# Mutating a minibinder against an archaeal DHHA1 domain-containing protein

The starting design was a 78-residue minibinder with an N-terminal loop and three helices. Its target was an archaeal DHHA1 domain-containing protein, possibly represented here by a single domain.

Target: MVRYLHPELPFICVNESEGILKVSARGTRELVSKGLDLSFALREAAGAVSGNGGGHNVASGASIPLGSTEEFLSIADRIIGEQLRKNASGKAK

Starting design: SNFPFDNGYLGPAGEYERIKRLLRENPGELQRAFRRASRAGQRMFRAADENDPDYERYERRFDVAQARFVRALARAEQ

Predicted complex (target, then binder):
């Protein structure tokens, strides 16, 4: 199977469904080797807005309250940014 | 605050505030590329949630749209 260009950043999708916001996030195995842990990021960010999150380190989801999109994204994005910066520093020679 | 992605967000993580500012400042090509990637990603994630047998087709479409957005983002930062 041809595997071409993968962006160097994970992506997060937020959609409204049946009175809640469903979150899905996707990374790559390369990003995980650089410190990405989407399960942790989504669990922490969803918990901060009274939602629930989890999954695997490359693919995770969450359910969060209506109106919490901006707060959730700000928190999750900060955590993911720290994961990628911290690991680059800690693993780098 | 008034964020243009309230209907859904699909974008890079780790750079949210920077990307939000760039999208606001670049209403043309960058916003179009972002919206295309967002729509393709929503379809891909929905296909995954529903166990759609065509999931790989949605994934390839998302990968193309995401790559185009990343290139447009790099140009906007220059």
């Amino acid at each position: 199977m041809v595997r071409y260009l993968h962006p160097e950043l994970p992506f997060i999708c937020v959609n409204e469904s049946e009175g809640i916001l469903k979150v899905s996030a996707r990374g790559t195995r390369e990003l995980v080797s650089k410190g990405l842990d989407l399960s942790f990021a989504l669990r922490e960010a969803a918990g901060a807005v009274s939602g629930n999150g989890g999954g695997h380190n490359v693919a995770s989801g969450a359910s969060i309250p209506l109106g919490s999109t901006e707060e959730f994204l700000s928190i999750a994005d900060r955590i993911i940014g720290e994961q990628l910066r911290k690991n680059a520093s800690g693993k780098a020679k | 605050s008034n964020f243009p992605f309230d209907n859904g967000y699909l974008g890079p993580a780790g750079e949210y505030e920077r990307i939000k500012r760039l999208l606001r400042e670049n209403p043309g090509e960058l916003q179009r590329a972002f919206r295309r990637a967002s729509r393709a990603g929503q379809r891909m994630f929905r296909a995954a949630d529903e166990n759609d047998p065509d999931y790989e087709r949605y994934e390839r479409r998302f990968d193309v749209a995401q790559a185009r957005f990343v290139r447009a983002l790099a140009r906007a930062e220059q």

All structures and outcomes below were computed, and no affinity was measured.

The binder's loop ran along a target strand, with Tyr9, Gly11 and Ala13 making backbone hydrogen bonds to target Val14, Ile12 and Pro10, respectively. The backbone of binder Gly14, Glu15 and Tyr16 bonded to target Asp77. From the binder's helices, Phe45, Glu59, Phe62 and Gln66 covered target Phe11, Cys13, Ser24 and Arg26. Each trial mutated the baseline, meaning the best binder so far.

## Trial 1: Ala13 to Gln, Lys20 to Tyr

Loop residue Ala13 rested against target Ile12 and Ile80, while Lys20 in helix 1 formed a salt bridge with target Glu70. The double mutant was predicted to bind more weakly and could not be placed reliably. Crowding at position 13 or loss of the bridge may have contributed.

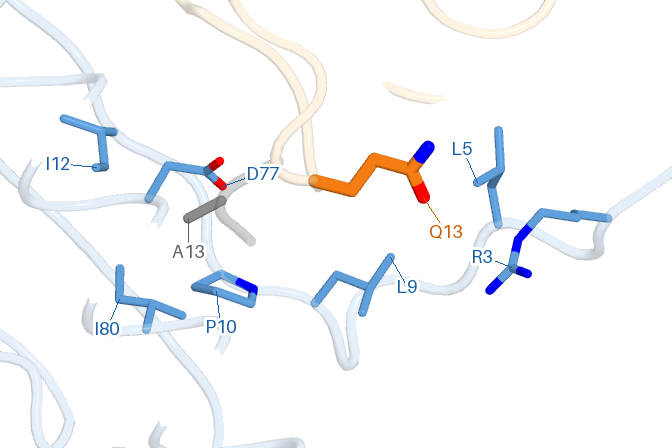
Ala13 to Gln near target Pro10, Ile12 and Ile80, with the old side chain gray, the new one orange and target residues blue. In every panel, a dashed line is a polar contact in that particular model; the discussion ignores those that don't recur across predictions.

## Trial 2: Tyr9 to Glu

In the binder's loop, Tyr9 lay against target Leu73. Predicted affinity fell with glutamate, and the pose became uncertain. A charged group probably made a poor substitute for a ring beside leucine.

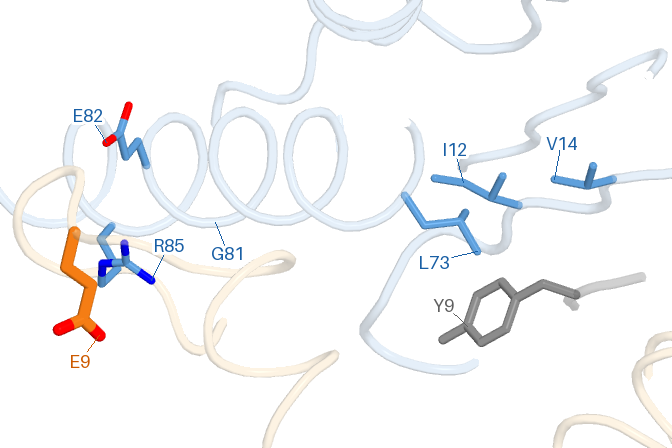
Tyr9 to Glu, overlaid on the earlier pose, near target Ile12, Val14 and Leu73.

## Trial 3: Arg36 to Ala

Arg36 in helix 2 had no lasting contact with the target. The mutant was predicted to bind more tightly and became the baseline. Alanine made no steady contact either, but binder Phe45 now reached target Phe11, suggesting an indirect effect.

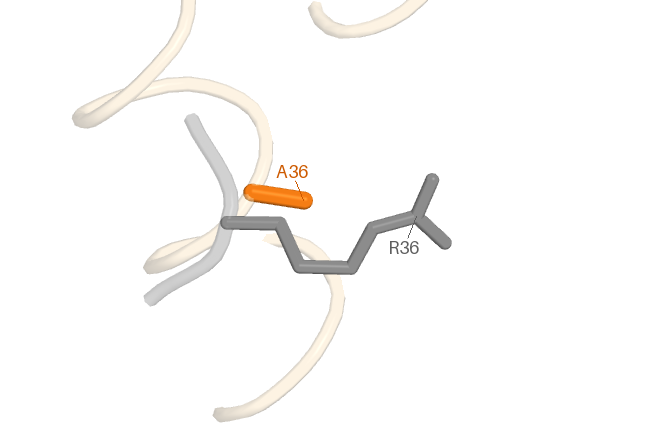
Arg36 to Ala, with no target residue close enough to draw.

## Trial 4: Tyr9 to Glu, Ala37 to Val

In the new baseline, Tyr9 touched target Leu73 and Asp77 and shared a backbone hydrogen bond with target Ile12. Ala37 in helix 2 had no steady partner. Predicted affinity fell sharply, leaving no dependable pose. Glutamate may have repelled target Asp77, though valine's share was not isolated.

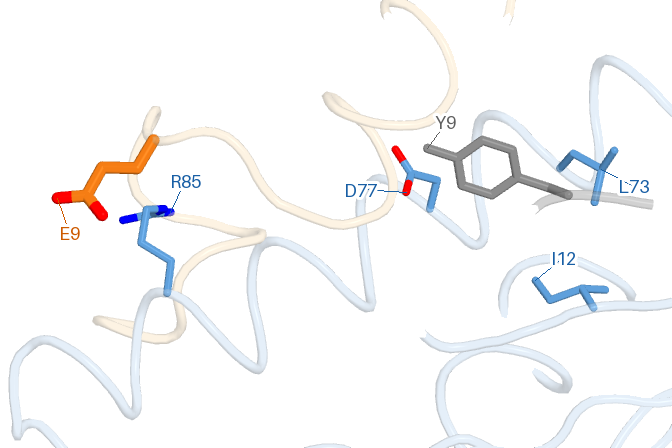
Tyr9 to Glu, overlaid on the earlier pose, near target Ile12, Leu73 and Asp77.

## Trial 5: Val70 to Phe

Val70 in helix 3 leaned on target His6. With phenylalanine, the design was predicted to bind more weakly. The ring kept that contact and added target Phe11, but binder Asn7 lost its backbone hydrogen bond to target Val14. Accommodating the bulk may have disturbed the loop.

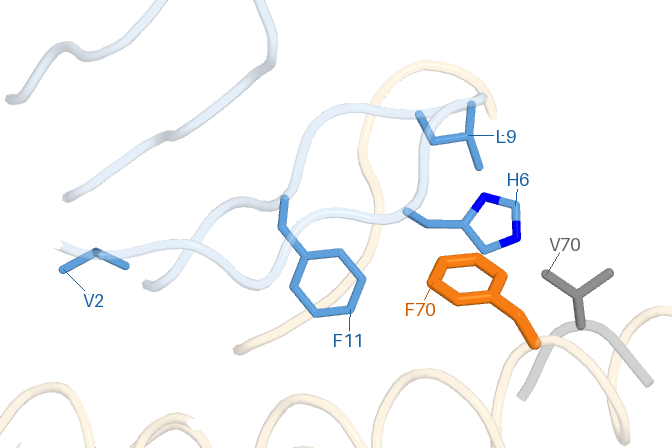
Val70 to Phe near target His6 and Phe11.

## Trial 6: Tyr16 to Gln, Gly41 to Ala

Tyr16 in helix 1 covered target Leu73, Ser74 and Asp77, and Gly41 in helix 2 grazed target Phe11. Predicted affinity fell steeply, and no reliable placement emerged. Lost aromatic packing or a crowding methyl group could have been responsible.

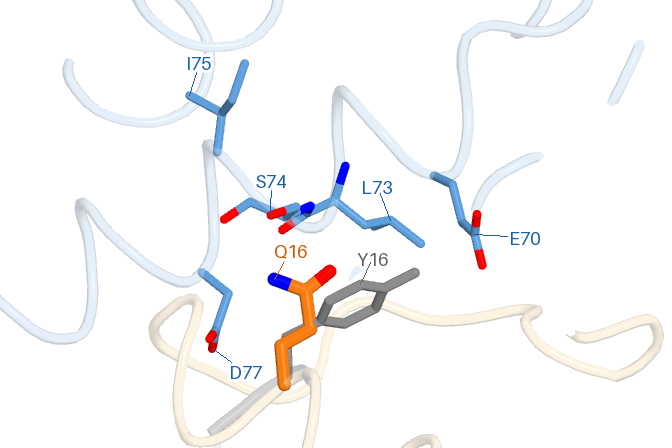
Tyr16 to Gln, overlaid on the earlier pose, near target Leu73, Ser74 and Asp77.

## Trial 7: Tyr9 to Ile

This mutation replaced the ring lying against target Leu73 and Asp77 with a branched hydrocarbon. Weaker binding was predicted, with the geometry unresolved. Hydrophobicity alone seemed insufficient here.

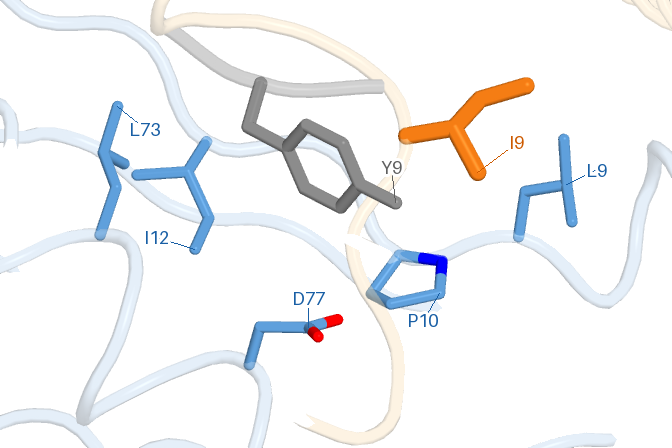
Tyr9 to Ile, overlaid on the earlier pose, near target Ile12, Leu73 and Asp77.

## Trial 8: Gly11 to Val, Val70 to Phe

Loop residue Gly11 brushed target Leu9 and Pro10, while Val70 touched target His6. Predicted affinity fell, and the new contacts were uncertain. Phe70 had already been unfavorable alone, so any cost of restricting the loop with valine remained unclear.

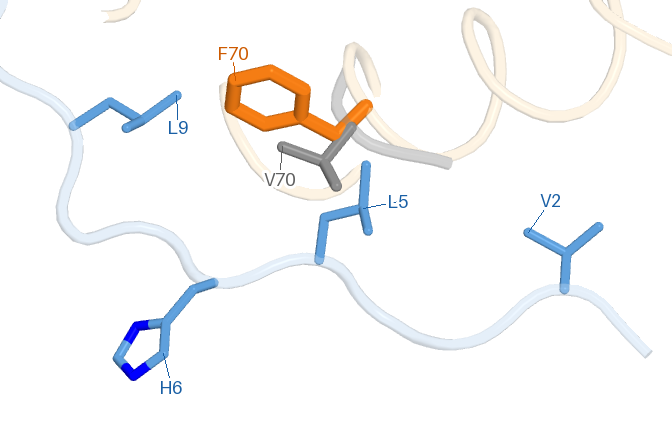
Val70 to Phe near target Leu5, His6 and Leu9.

## Trial 9: Tyr9 to Phe

Only the hydroxyl was removed from the ring beside target Leu73 and Asp77. The variant was predicted to bind more weakly and lacked a trustworthy pose. Tyrosine's polar tip apparently mattered, although the baseline showed no steady hydrogen bond from it to the target.

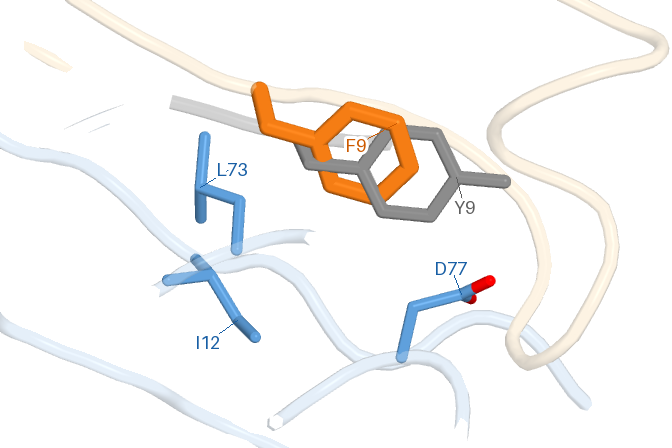
Tyr9 to Phe near target Ile12, Leu73 and Asp77.

## Trial 10: Glu59 to Arg, Ala74 to Glu

Neither helix 3 residue consistently touched the target in this baseline. Predicted affinity was essentially unchanged, and the mutations were not kept. Glu74 reached target Met1 while Arg59 found no steady partner, suggesting that both were peripheral in this pose.

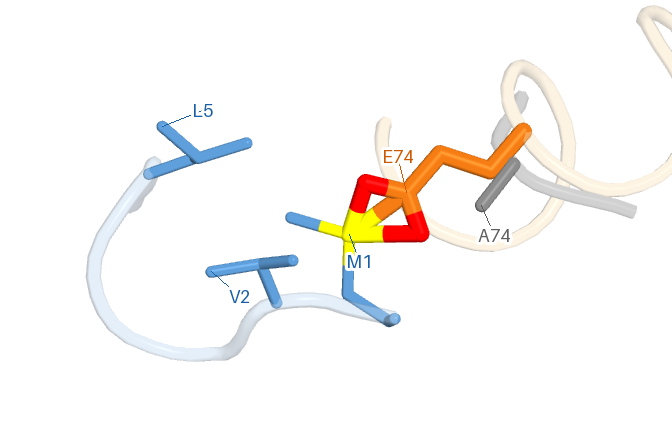
Ala74 to Glu near target Met1, Val2 and Leu5.

## Trial 11: Tyr9 to Lys

A flexible, positive side chain replaced the ring contacting target Leu73 and Asp77. A large fall in predicted affinity followed, without a well-defined pose. A charge complementary to target Asp77 apparently could not replace tyrosine's shape and hydroxyl.

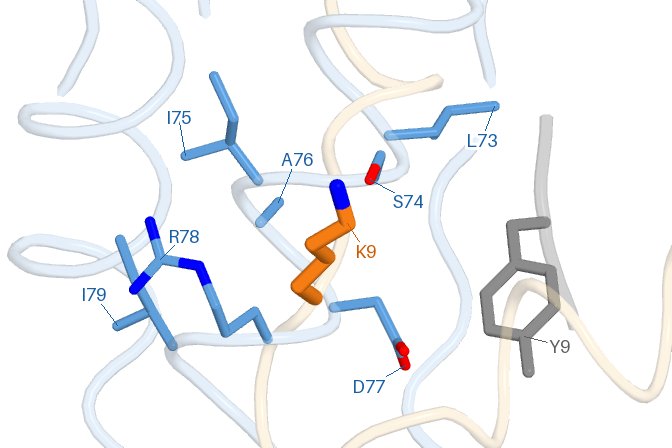
Tyr9 to Lys, overlaid on the earlier pose, near target Leu73 and Asp77.

## Trial 12: Gly8 to Tyr

Loop residue Gly8 only skimmed target Ile12, Cys13, Val14 and Leu73. The mutant was predicted to bind much more tightly, and Tyr8 joined Ala36 in the baseline.

The new ring settled against target Phe11 and Cys13, probably covering nonpolar surface that glycine could not. Binder Tyr9 traded packing on target Leu73 for Ile12, and binder Val70 lost contact with target His6.

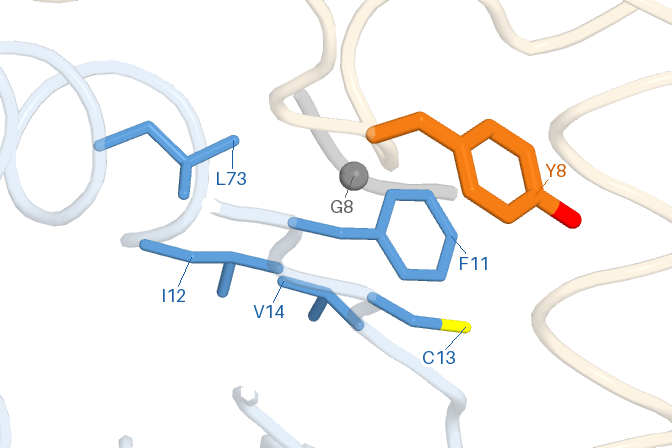
Gly8 to Tyr near target Phe11, Ile12 and Cys13.

## Trial 13: Glu59 to Asp

Glu59 now formed a salt bridge with target Arg26. When it was shortened by one carbon, predicted affinity fell sharply. The bridge survived, but the pose shifted: binder Tyr9 lost its packing on target Asp77, binder Glu15 its backbone bond to that residue, and binder Ala13 its contact with target Ile80. Holding the bridge with a shorter arm may have pulled the loop out of place.

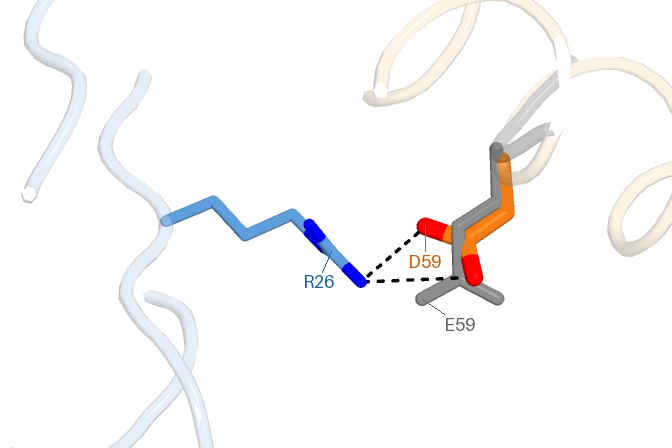
Glu59 to Asp beside target Arg26, with the old binder overlaid on the new pose.

## Trial 14: Tyr9 to Glu, Ala74 to Glu

By now Tyr9 lay against target Pro10, Ile12 and Asp77, also hydrogen-bonding to the aspartate. Binder Ala74 had no persistent contact. Much weaker binding was predicted, with no reliable pose. Placing an acid beside target Asp77 was a plausible cause, though the two mutations were not separated on this baseline.

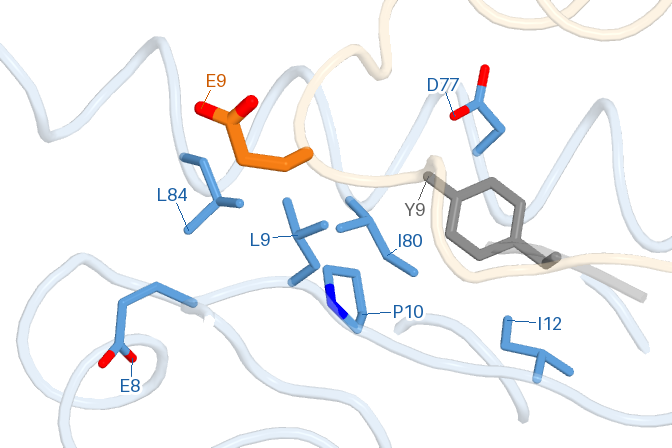
Tyr9 to Glu, overlaid on the earlier pose, near target Pro10, Ile12 and Asp77.

## Trial 15: Gln42 to Leu, Glu59 to Met

Gln42 in helix 2 touched target Cys13 and hydrogen-bonded to target Asn15, while binder Glu59 paired with target Arg26. Predicted affinity rose, and both mutations entered the baseline.

Leu42 only grazed target Phe11, Cys13 and Asn15, and Met59 scarcely reached target Arg26. These contacts did not explain the gain, and neither mutation could be credited alone.

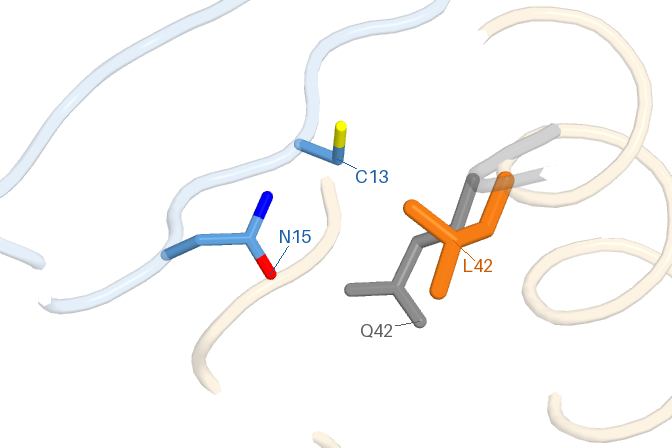
Gln42 to Leu near target Cys13 and Asn15.

## Trial 16: Phe62 to Val

Phe62 in helix 3 spanned target Phe11 and Arg26. The valine variant was predicted to bind far more weakly. Of those partners it kept only Phe11, probably lacking the reach for both. Binder Leu42 gained packing on target Cys13, while binder Asn7 lost its packing on target Val14.

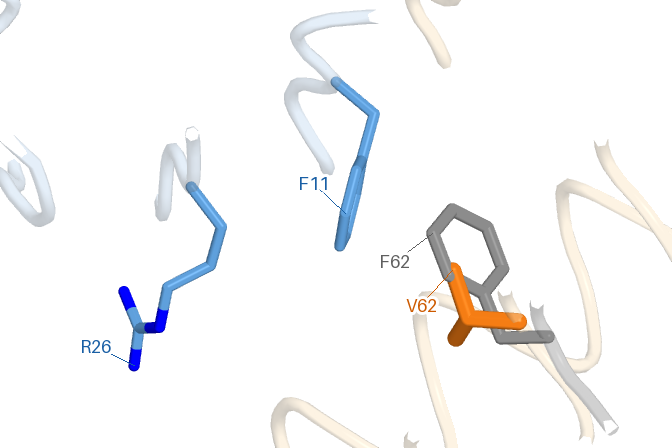
Phe62 to Val near target Phe11 and Arg26.

## Trial 17: Glu15 to Leu

Glu15, just before helix 1, bonded to target Asp77 through its backbone. Predicted affinity fell steeply, and the binder's placement became uncertain. The contacts offered no direct explanation, though leucine may have altered the turn into the helix.

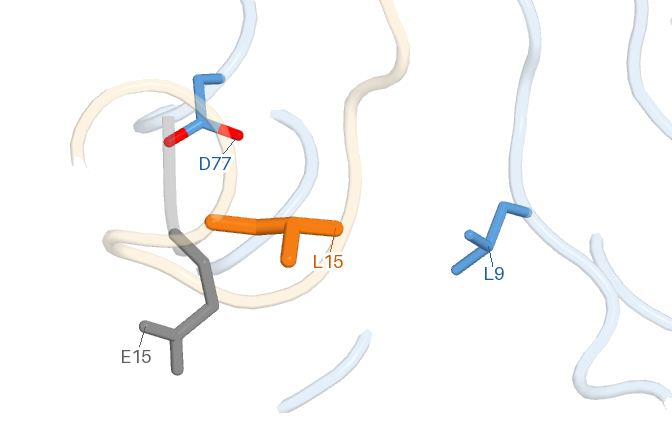
Glu15 to Leu near target Leu9 and Asp77.

## Trial 18: Gln66 to Phe

Gln66 in helix 3 sat against target Pro7 and Leu9, hydrogen-bonding to the latter's backbone. The mutant was predicted to bind much more weakly and had no dependable pose. Phenylalanine could not supply that bond and may have crowded the target's loop.

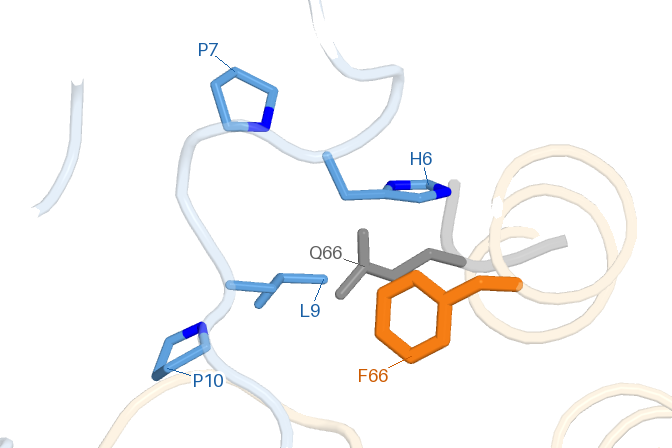
Gln66 to Phe near target Pro7 and Leu9.

## The best design

The design from trial 15 was best overall, carrying Gly8 to Tyr, Arg36 to Ala, Gln42 to Leu and Glu59 to Met. It was predicted to bind far more tightly than the start, through a confidently modelled interface.

Final design: SNFPFDNYYLGPAGEYERIKRLLRENPGELQRAFRAASRAGLRMFRAADENDPDYERYMRRFDVAQARFVRALARAEQ

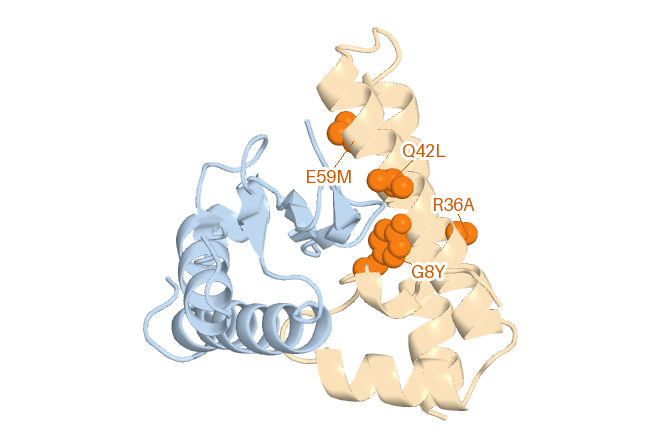
The final complex, with the target pale blue, the binder pale orange and the mutated side chains as orange spheres.

## What this target wants

The predictions favored a binder loop paired with the target's strand, finally through backbone bonds from Asn7 to target Val14 and from Tyr9 to target Ile12. Tyrosine suited binder position 8, over target Phe11 and Cys13, and position 9, where ring and hydroxyl both seemed useful. Target Asp77 gathered hydrogen bonds from binder Tyr9 and the backbone of binder residues 14 to 16.

In the helices, the predictions favored an aromatic ring at position 62 and a hydrogen-bonding amide at 66. Binder Tyr16 covered the target's helix, and binder Phe45, never mutated, lay across its strands. Alanine at 36 and the Leu42 and Met59 pair were favored despite little direct contact.

The predictions argued against replacing binder Tyr9 with Glu, Ile, Phe or Lys, shrinking Phe62 to Val, or introducing Leu15, Asp59, Phe66 or Phe70. They favored keeping the loop seated over adding a contact or holding a salt bridge at its expense.